Q: The target is small nuclear ribonucleoprotein Sm D2: MNRGEEDKDGERTEEEEFSTGPLSVLTMSVRNNTQVLINCRNNRKLLGRVKAFDRHCNMVLENVKEMWTEVPKTGRGKKRAKPVNKDRFISKMFLRGDSVIIVLRNPK

The starting nanobody is: QLQLVESGGGLVQAGGSMRLSCAASGTISDYEMGWHRQAPGKQRELVAKIIVFWPTYDDSVKGRFTISRDNTKNTVYLQMNSLKVEDTAVYYCAAEKTDDPDLLYWGQGTQVTVSS

Predicted complex (target, then binder):
């Protein structure tokens, strides 16, 4: 039986919105200390844990594996170079939300 | 604590193919999985690794070797094609925790011998 100070009709707190709304994908990473895979606009993929985020999908990420593809421009000029996968480790980073295209939860 | 067991090694003629398997004692979904090799008198070197679905390869094996993983079976594979005598080595499976590089586990290794 709810009385008084319970939530207002139709209104959600920021915490409720982050728990049940579309940003819950990020909340689950924070709460459960689990990884997400983030596809970014610059063709970079980021595998990491979301430490903090805001309503604009700006994020602080930890223990990130950044992955991308490069096409070598070696002395093999006439042959089509095959793309080469690259990766690097980033211990902590800030990610602007406008760079985010897709976030995959539990990337298995 | 994660135990890794390689299998599938042996003797193969140059130009042949061989598939290595690495069975893990537990869940590998949070691990970057890899294959390393050590030839006699040389240092152990990375051959291939896979971060989730993102494989990377040493230049010496690119186009000939394929790493894959099956997380439901806790198994990692290395398909080796167009084998060369230079590929002769002990091949080791490795697991590195993707968010903690200090947690690194190794298998016992499996011998691959490529004869001319």
């Amino acid at each position: 039986m709810n009385r008084g100070e319970e939530d207002k009709d139709g209104e959600r707190t920021e915490e409720e919105e982050f728990s049940t709304g579309p940003l819950s994908v990020l909340t689950m990473s924070v709460r459960n200390n689990t990884q997400v895979l983030i596809n970014c606009r610059n063709n970079r993929k980021l595998l990491g844990r979301v430490k903090a985020f805001d309503r604009h999908c700006n994020m602080v990420l930890e223990n990130v594996k950044e992955m991308w593809t490069e096409v070598p421009k070696t002395g093999r000029g006439k042959k089509r170079a095959k793309p080469v996968n690259k990766d690097r480790f980033i211990s902590k980073m800030f990610l602007r939300g406008d760079s985010v295209i897709i976030v995959l939860r539990n990337p298995k | 604590q994660l135990q890794l067991v390689e299998s599938g090694g042996g003797l193969v003629q140059a130009g042949g193919s061989m598939r290595l398997s690495c069975a893990a004692s537990g869940t590998i979904s949070d691990y970057e999985m890899g294959w390393h090799r050590q030839a006699p008198g040389k240092q152990r070197e990375l051959v291939a690794k896979i971060i989730v679905f993102w494989p990377t390869y040493d230049d010496s094996v690119k186009g000939r070797f394929t790493i894959s993983r099956d997380n439901t079976k806790n198994t990692v594979y290395l398909q080796m094609n167009s084998l060369k005598v230079e590929d002769t080595a002990v091949y080791y499976c490795a697991a590195e925790k993707t968010d903690d590089p200090d947690l690194l586990y190794w298998g016992q290794g499996t011998q691959v011998t490529v004869s001319s």

A: All structures and binding outcomes here are computer predictions, with designs compared by a model's interface score rather than by measurement.

Q: Numbering sequentially along each chain, what does Ile51Leu in the binder's CDR2 do?

A: Ile51 rests against the target's Met67 and Asp87. The change is predicted to be very damaging, so the starting design remains the reference, the best so far. No reliable binding position emerges. Both side chains are greasy and equal in size, which suggests that this spot depends on where the side chain branches.

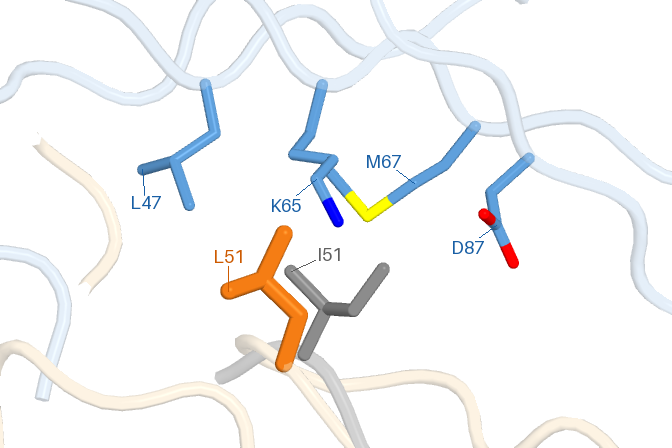
Ile51Leu is overlaid on the reference pose, with the old side chain gray, the new one orange, and target Leu47, Lys65, Met67 and Asp87 blue. Only one of the repeated predictions is pictured each time, with dashes for its possible hydrogen bonds; some don't hold up in repeat predictions, and the text doesn't count them.

Q: What about Lys49Arg together with Ile51Tyr, both in CDR2?

A: Lys49 forms a salt bridge with target Asp87, which Ile51 also touches, and lies near the like charge of target Lys65. The pair is far inferior by the score, and the model cannot place the binder with confidence. Two larger side chains may crowd this patch, though either could be responsible.

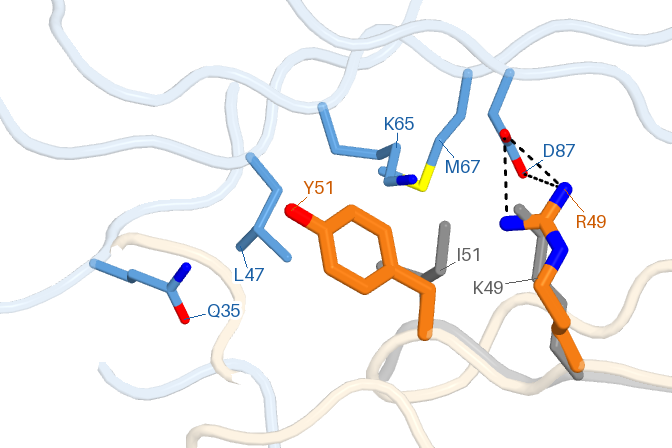
Lys49Arg and Ile51Tyr are shown with target Gln35, Leu47, Lys65, Met67 and Asp87.

Q: And Trp54Met, further along that loop?

A: Trp54 lies across target Lys45, Met67, Trp68 and Asn85, and hydrogen bonds to the backbone of Lys86. Replacing it is predicted to be severely damaging, leaving no dependable pose. A slim, flexible methionine probably cannot cover the strand surface that the broad indole ring spans.

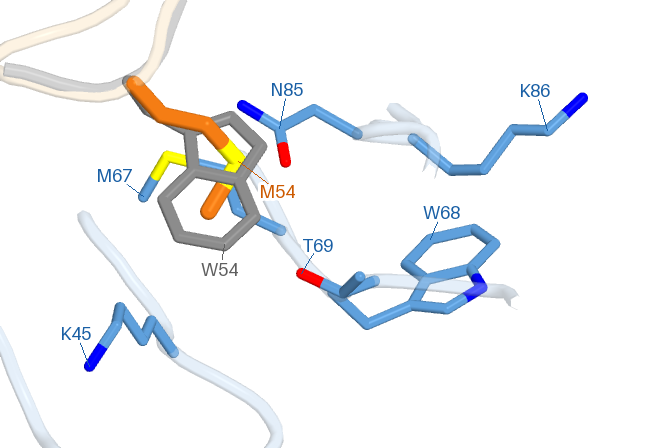
Trp54Met is overlaid on the reference pose near target Lys45, Met67, Trp68, Asn85 and Lys86.

Q: How does Pro55Val fare, next door?

A: Pro55 hydrogen bonds through its backbone to target Asn85. Valine is superior by the score, and this design becomes the reference. The backbone bond persists, binder Lys62 in the framework gains a hydrogen bond to the backbone of target Pro83, and binder Lys49 is no longer close to target Lys65. Like charges also draw together: binder Glu32 with target Asp87, and binder Lys97 with target Arg49. Removing proline's ring may let the binder settle more favorably overall.

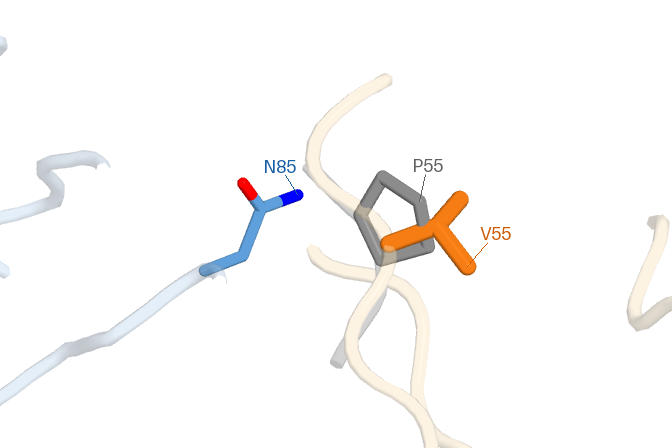
Pro55Val is shown beside target Asn85.

Q: With Val55 in place, what does Phe53Asp do?

A: Phe53, in CDR2, leans on target Leu37 and Lys45. The change is predicted to be advantageous and is carried forward. Aspartate only grazes target Lys108, so the contacts do not readily explain the gain. A negative charge might suit the nearby lysines.

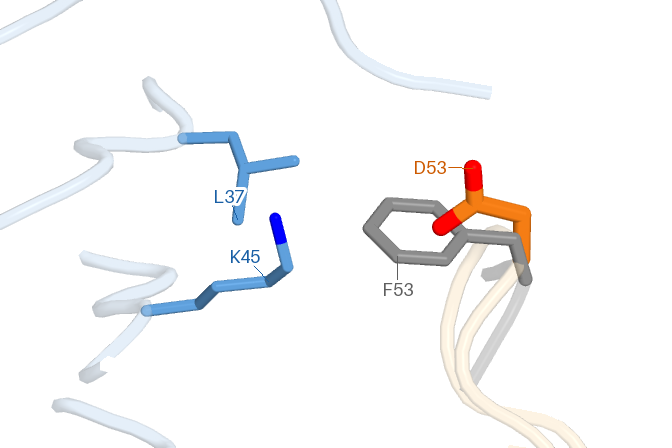
Phe53Asp is shown with target Leu37 and Lys45.

Q: What follows from Glu32Gln in CDR1 plus Leu103Lys in CDR3?

A: Glu32 makes a salt bridge with target Lys65 but sits near the negative Asp87, while Leu103 has no lasting target contact. This design is superior by the score and becomes the reference. Gln32 hydrogen bonds to target Lys65, and Lys103 makes no stable contact either. The neutral amide plausibly keeps a partner while easing repulsion, but neither change is tested alone.

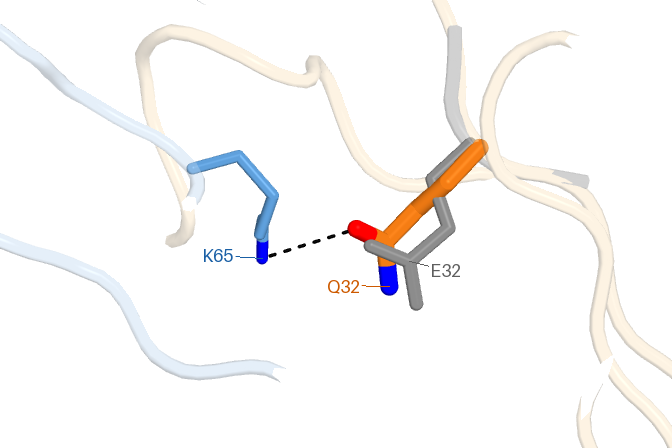
Glu32Gln is shown next to target Lys65.

Q: What does Lys49Arg do by itself?

A: In the reference, Lys49 pairs with target Asp87. Arginine is predicted to be highly damaging. It keeps that salt bridge, and binder Thr56 gains a hydrogen bond to the same aspartate, but the arginine approaches target Lys65 and binder Val52 loses touch with target Pro107. The larger charged group may bring repulsion and displace the loop.

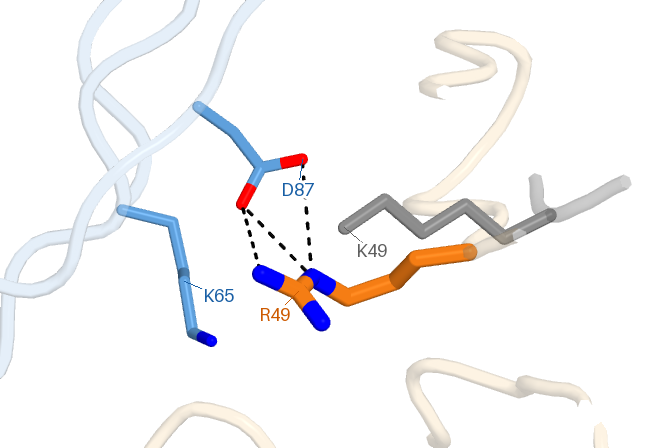
Lys49Arg is shown with target Lys65 and Asp87.

Q: How about Pro101Asn in CDR3?

A: Pro101 sits against target Phe89. The design is inferior by the score. Asparagine still reaches that ring, but the salt bridge from binder Glu96 to target Lys65 disappears. Proline's rigidity may help hold CDR3 in a shape that supports this neighboring interaction.

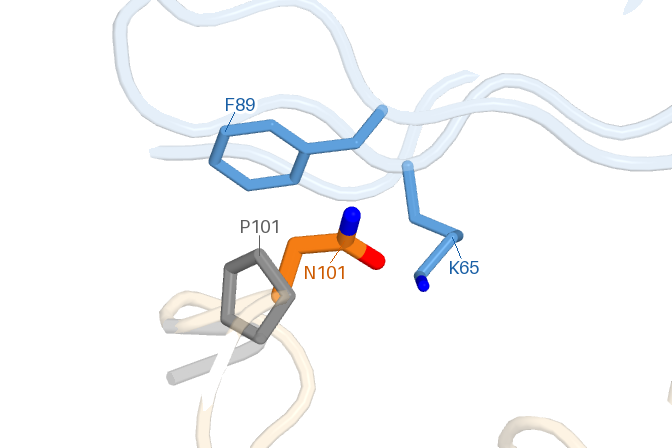
Pro101Asn is shown with target Lys65 and Phe89.

Q: And Val55Glu, back in CDR2?

A: Val55 bonds through its backbone to target Asn85. Glutamate is predicted to be damaging. That bond survives, while binder Val52 loses its contact with target Pro107. Since proline, valine and glutamate all make the backbone bond, their differences probably lie in how they seat the loop.

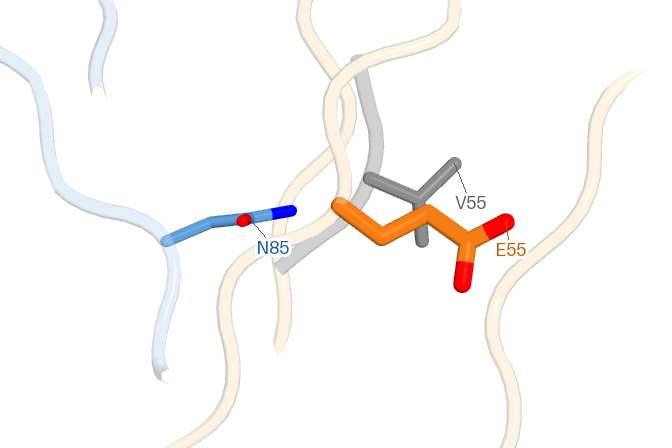
Val55Glu is shown beside target Asn85.

Q: What happens with Asp99Trp in CDR3?

A: Asp99 lies against target Arg49 and forms a salt bridge with it. By the score, tryptophan is far inferior. It touches target Gln35 and Asn63 instead, with a backbone hydrogen bond to the latter. Binder Glu96 loses its bridge to target Lys65, and binder Thr98 its hydrogen bond to target Gln35. The new packing apparently cannot repay the lost polar interactions.

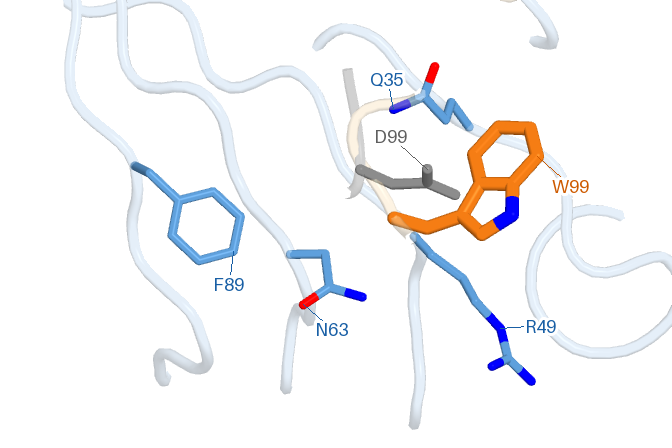
Asp99Trp is shown among target Gln35, Arg49, Asn63 and Phe89.

Q: What is the prediction for Lys49Tyr?

A: Lys49 supplies CDR2's positive partner for target Asp87. The change is predicted to be very damaging, and no convincing complex forms in the model. Tyrosine removes the charge and adds a ring. Taken with the arginine result, this suggests that the site needs both lysine's charge and its slender shape.

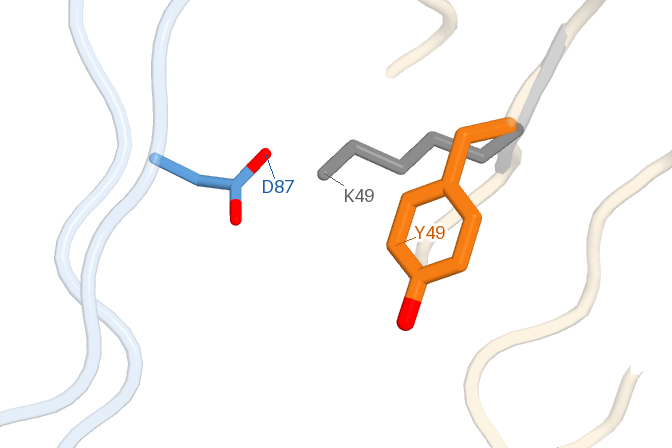
Lys49Tyr is overlaid on the reference pose beside target Asp87.

Q: Suppose Trp54Ile is combined with Pro101Met?

A: Trp54 covers the target patch around Met67 and Trp68, and Pro101 meets target Phe89. The combination is greatly inferior by the score, with the binder's placement left uncertain. Both positions also suffer under earlier single changes, so losing the indole and loosening CDR3 could each contribute.

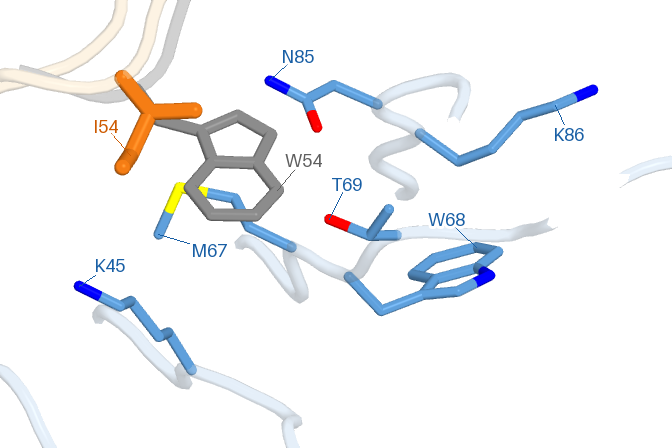
Trp54Ile is overlaid on the reference pose near target Lys45, Met67, Trp68 and Asn85.

Q: And Val52Ile in CDR2 with Asp99Ala in CDR3?

A: Val52 touches target Pro107 and Lys108, while Asp99 pairs with target Arg49. Together the changes are predicted to be damaging. Ile52 keeps valine's contacts and adds target Leu47. Ala99 touches target Gln35 and bonds through its backbone to Asn63, but the bridge to Arg49 is gone, as is that from binder Glu96 to target Lys65. Lost charge pairing is a plausible cause, although the two changes cannot be separated.

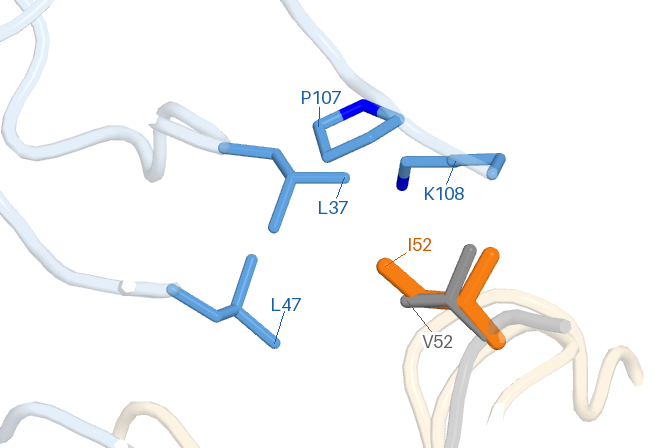
Val52Ile is shown with target Leu37, Leu47, Pro107 and Lys108.

Q: What about Ile51Leu alongside Val52Gly?

A: Ile51 now contacts target Lys65, Met67 and Asp87, and Val52 rests on target Pro107 and Lys108. This design is far inferior to the reference by the score. Leu51 retains only Lys65, and Gly52 has no persistent contact. Thinner packing probably explains it, and since Ile51Leu is already harmful in the starting design, glycine's share is unclear.

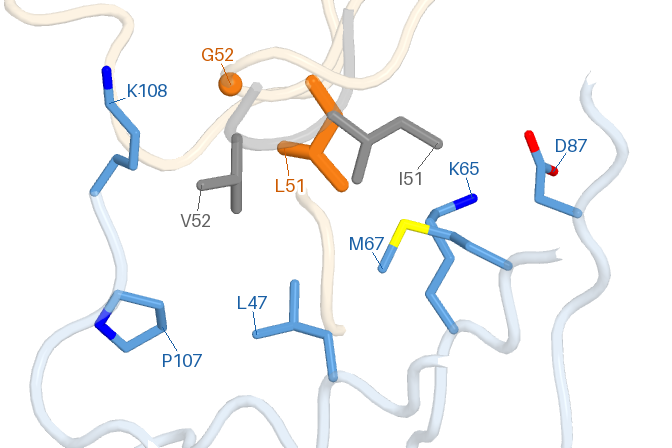
Ile51Leu and Val52Gly are shown with target Leu47, Lys65, Met67, Asp87, Pro107 and Lys108.

Q: How does Val52Pro compare with the reference?

A: Val52 meets the end of the target chain, at Pro107 and Lys108. Proline is predicted to be severely damaging, and the model finds no trustworthy arrangement. Its ring restricts the backbone and removes an amide hydrogen, which may distort CDR2.

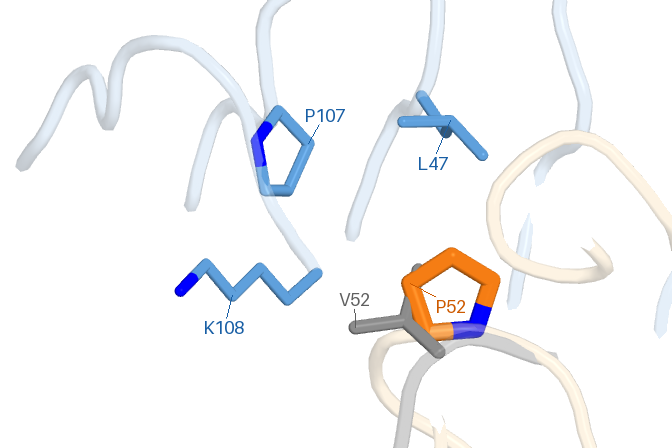
Val52Pro is overlaid on the reference pose near target Leu47, Pro107 and Lys108.

Q: And Val52Tyr?

A: The valine's partners are again target Pro107 and Lys108. Tyrosine is inferior by the score, even though it keeps both, reaches target Leu47 and hydrogen bonds to Gln35. The contacts do not account for this result, though the larger ring may be awkward to accommodate.

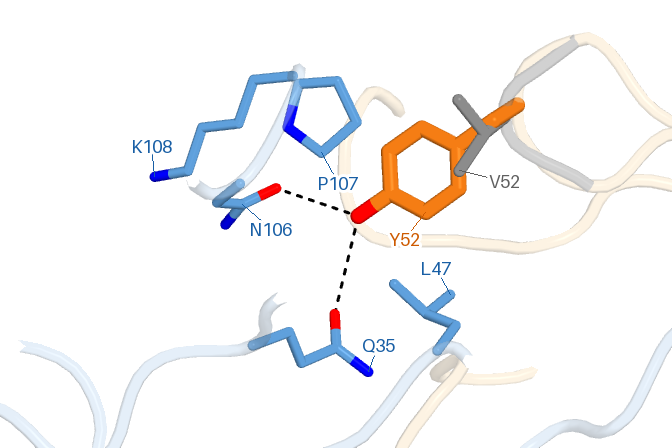
Val52Tyr is shown among target Gln35, Leu47, Asn106, Pro107 and Lys108.

Q: What do Trp54Ser and Asp99Ile do together?

A: Trp54 spans target Lys45, Met67, Trp68 and Asn85, and Asp99 bridges to target Arg49. The pair is predicted to be highly damaging, with no credible docked position. Serine offers little packing surface and isoleucine has no charge, so both CDR2 and CDR3 may lose their hold.

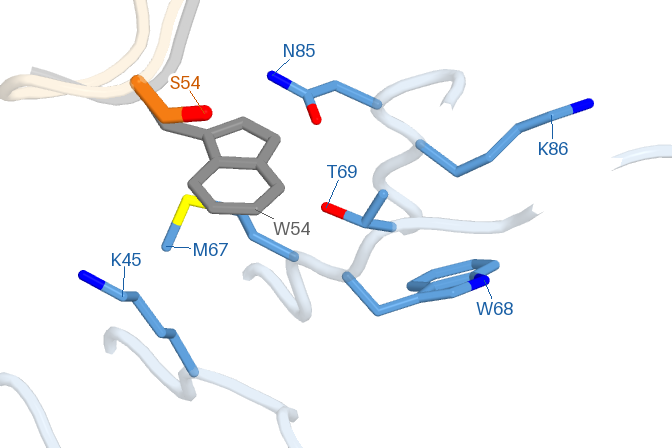
Trp54Ser is overlaid on the reference pose near target Lys45, Met67, Trp68 and Asn85.

Q: Which design is best overall?

A: It is the one carrying Pro55Val, Phe53Asp, Glu32Gln and Leu103Lys. It is far superior to the start by the score, and its predicted interface is moderately confident. Its sequence is: QLQLVESGGGLVQAGGSMRLSCAASGTISDYQMGWHRQAPGKQRELVAKIIVDWVTYDDSVKGRFTISRDNTKNTVYLQMNSLKVEDTAVYYCAAEKTDDPDKLYWGQGTQVTVSS

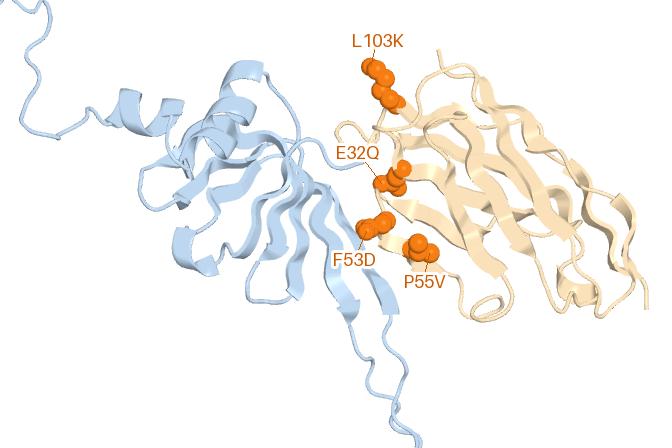
The whole final complex is shown with the target pale blue, the binder pale orange, and side chains that differ from the start as orange spheres.

Q: So what does this target want from a binder?

A: In CDR2, the predictions favor a close match of shape: slender, positive Lys49 at target Asp87, beta-branched Ile51 against target Met67, compact Val52 at target Pro107 and Lys108, and the broad ring of Trp54 across target Lys45, Met67, Trp68 and Asn85. In the same loop, they prefer aspartate to phenylalanine at 53, and valine to proline or glutamate at 55.

In CDR3, they favor acidic Asp99 facing target Arg49 and rigid Pro101 on target Phe89, with binder Glu96 and Thr98 still reaching target Lys65 and Gln35, respectively. Neutral Gln32 in CDR1 appears to suit the adjacent opposite charges of target Lys65 and Asp87, though its evidence is shared with Lys103.

The predictions argue against shrinking the binder's Trp54, reshaping Ile51, enlarging Lys49, placing proline or tyrosine at 52, or removing the charge at 99. Even conservative changes can be costly here, and extra contacts do not guarantee better predicted binding.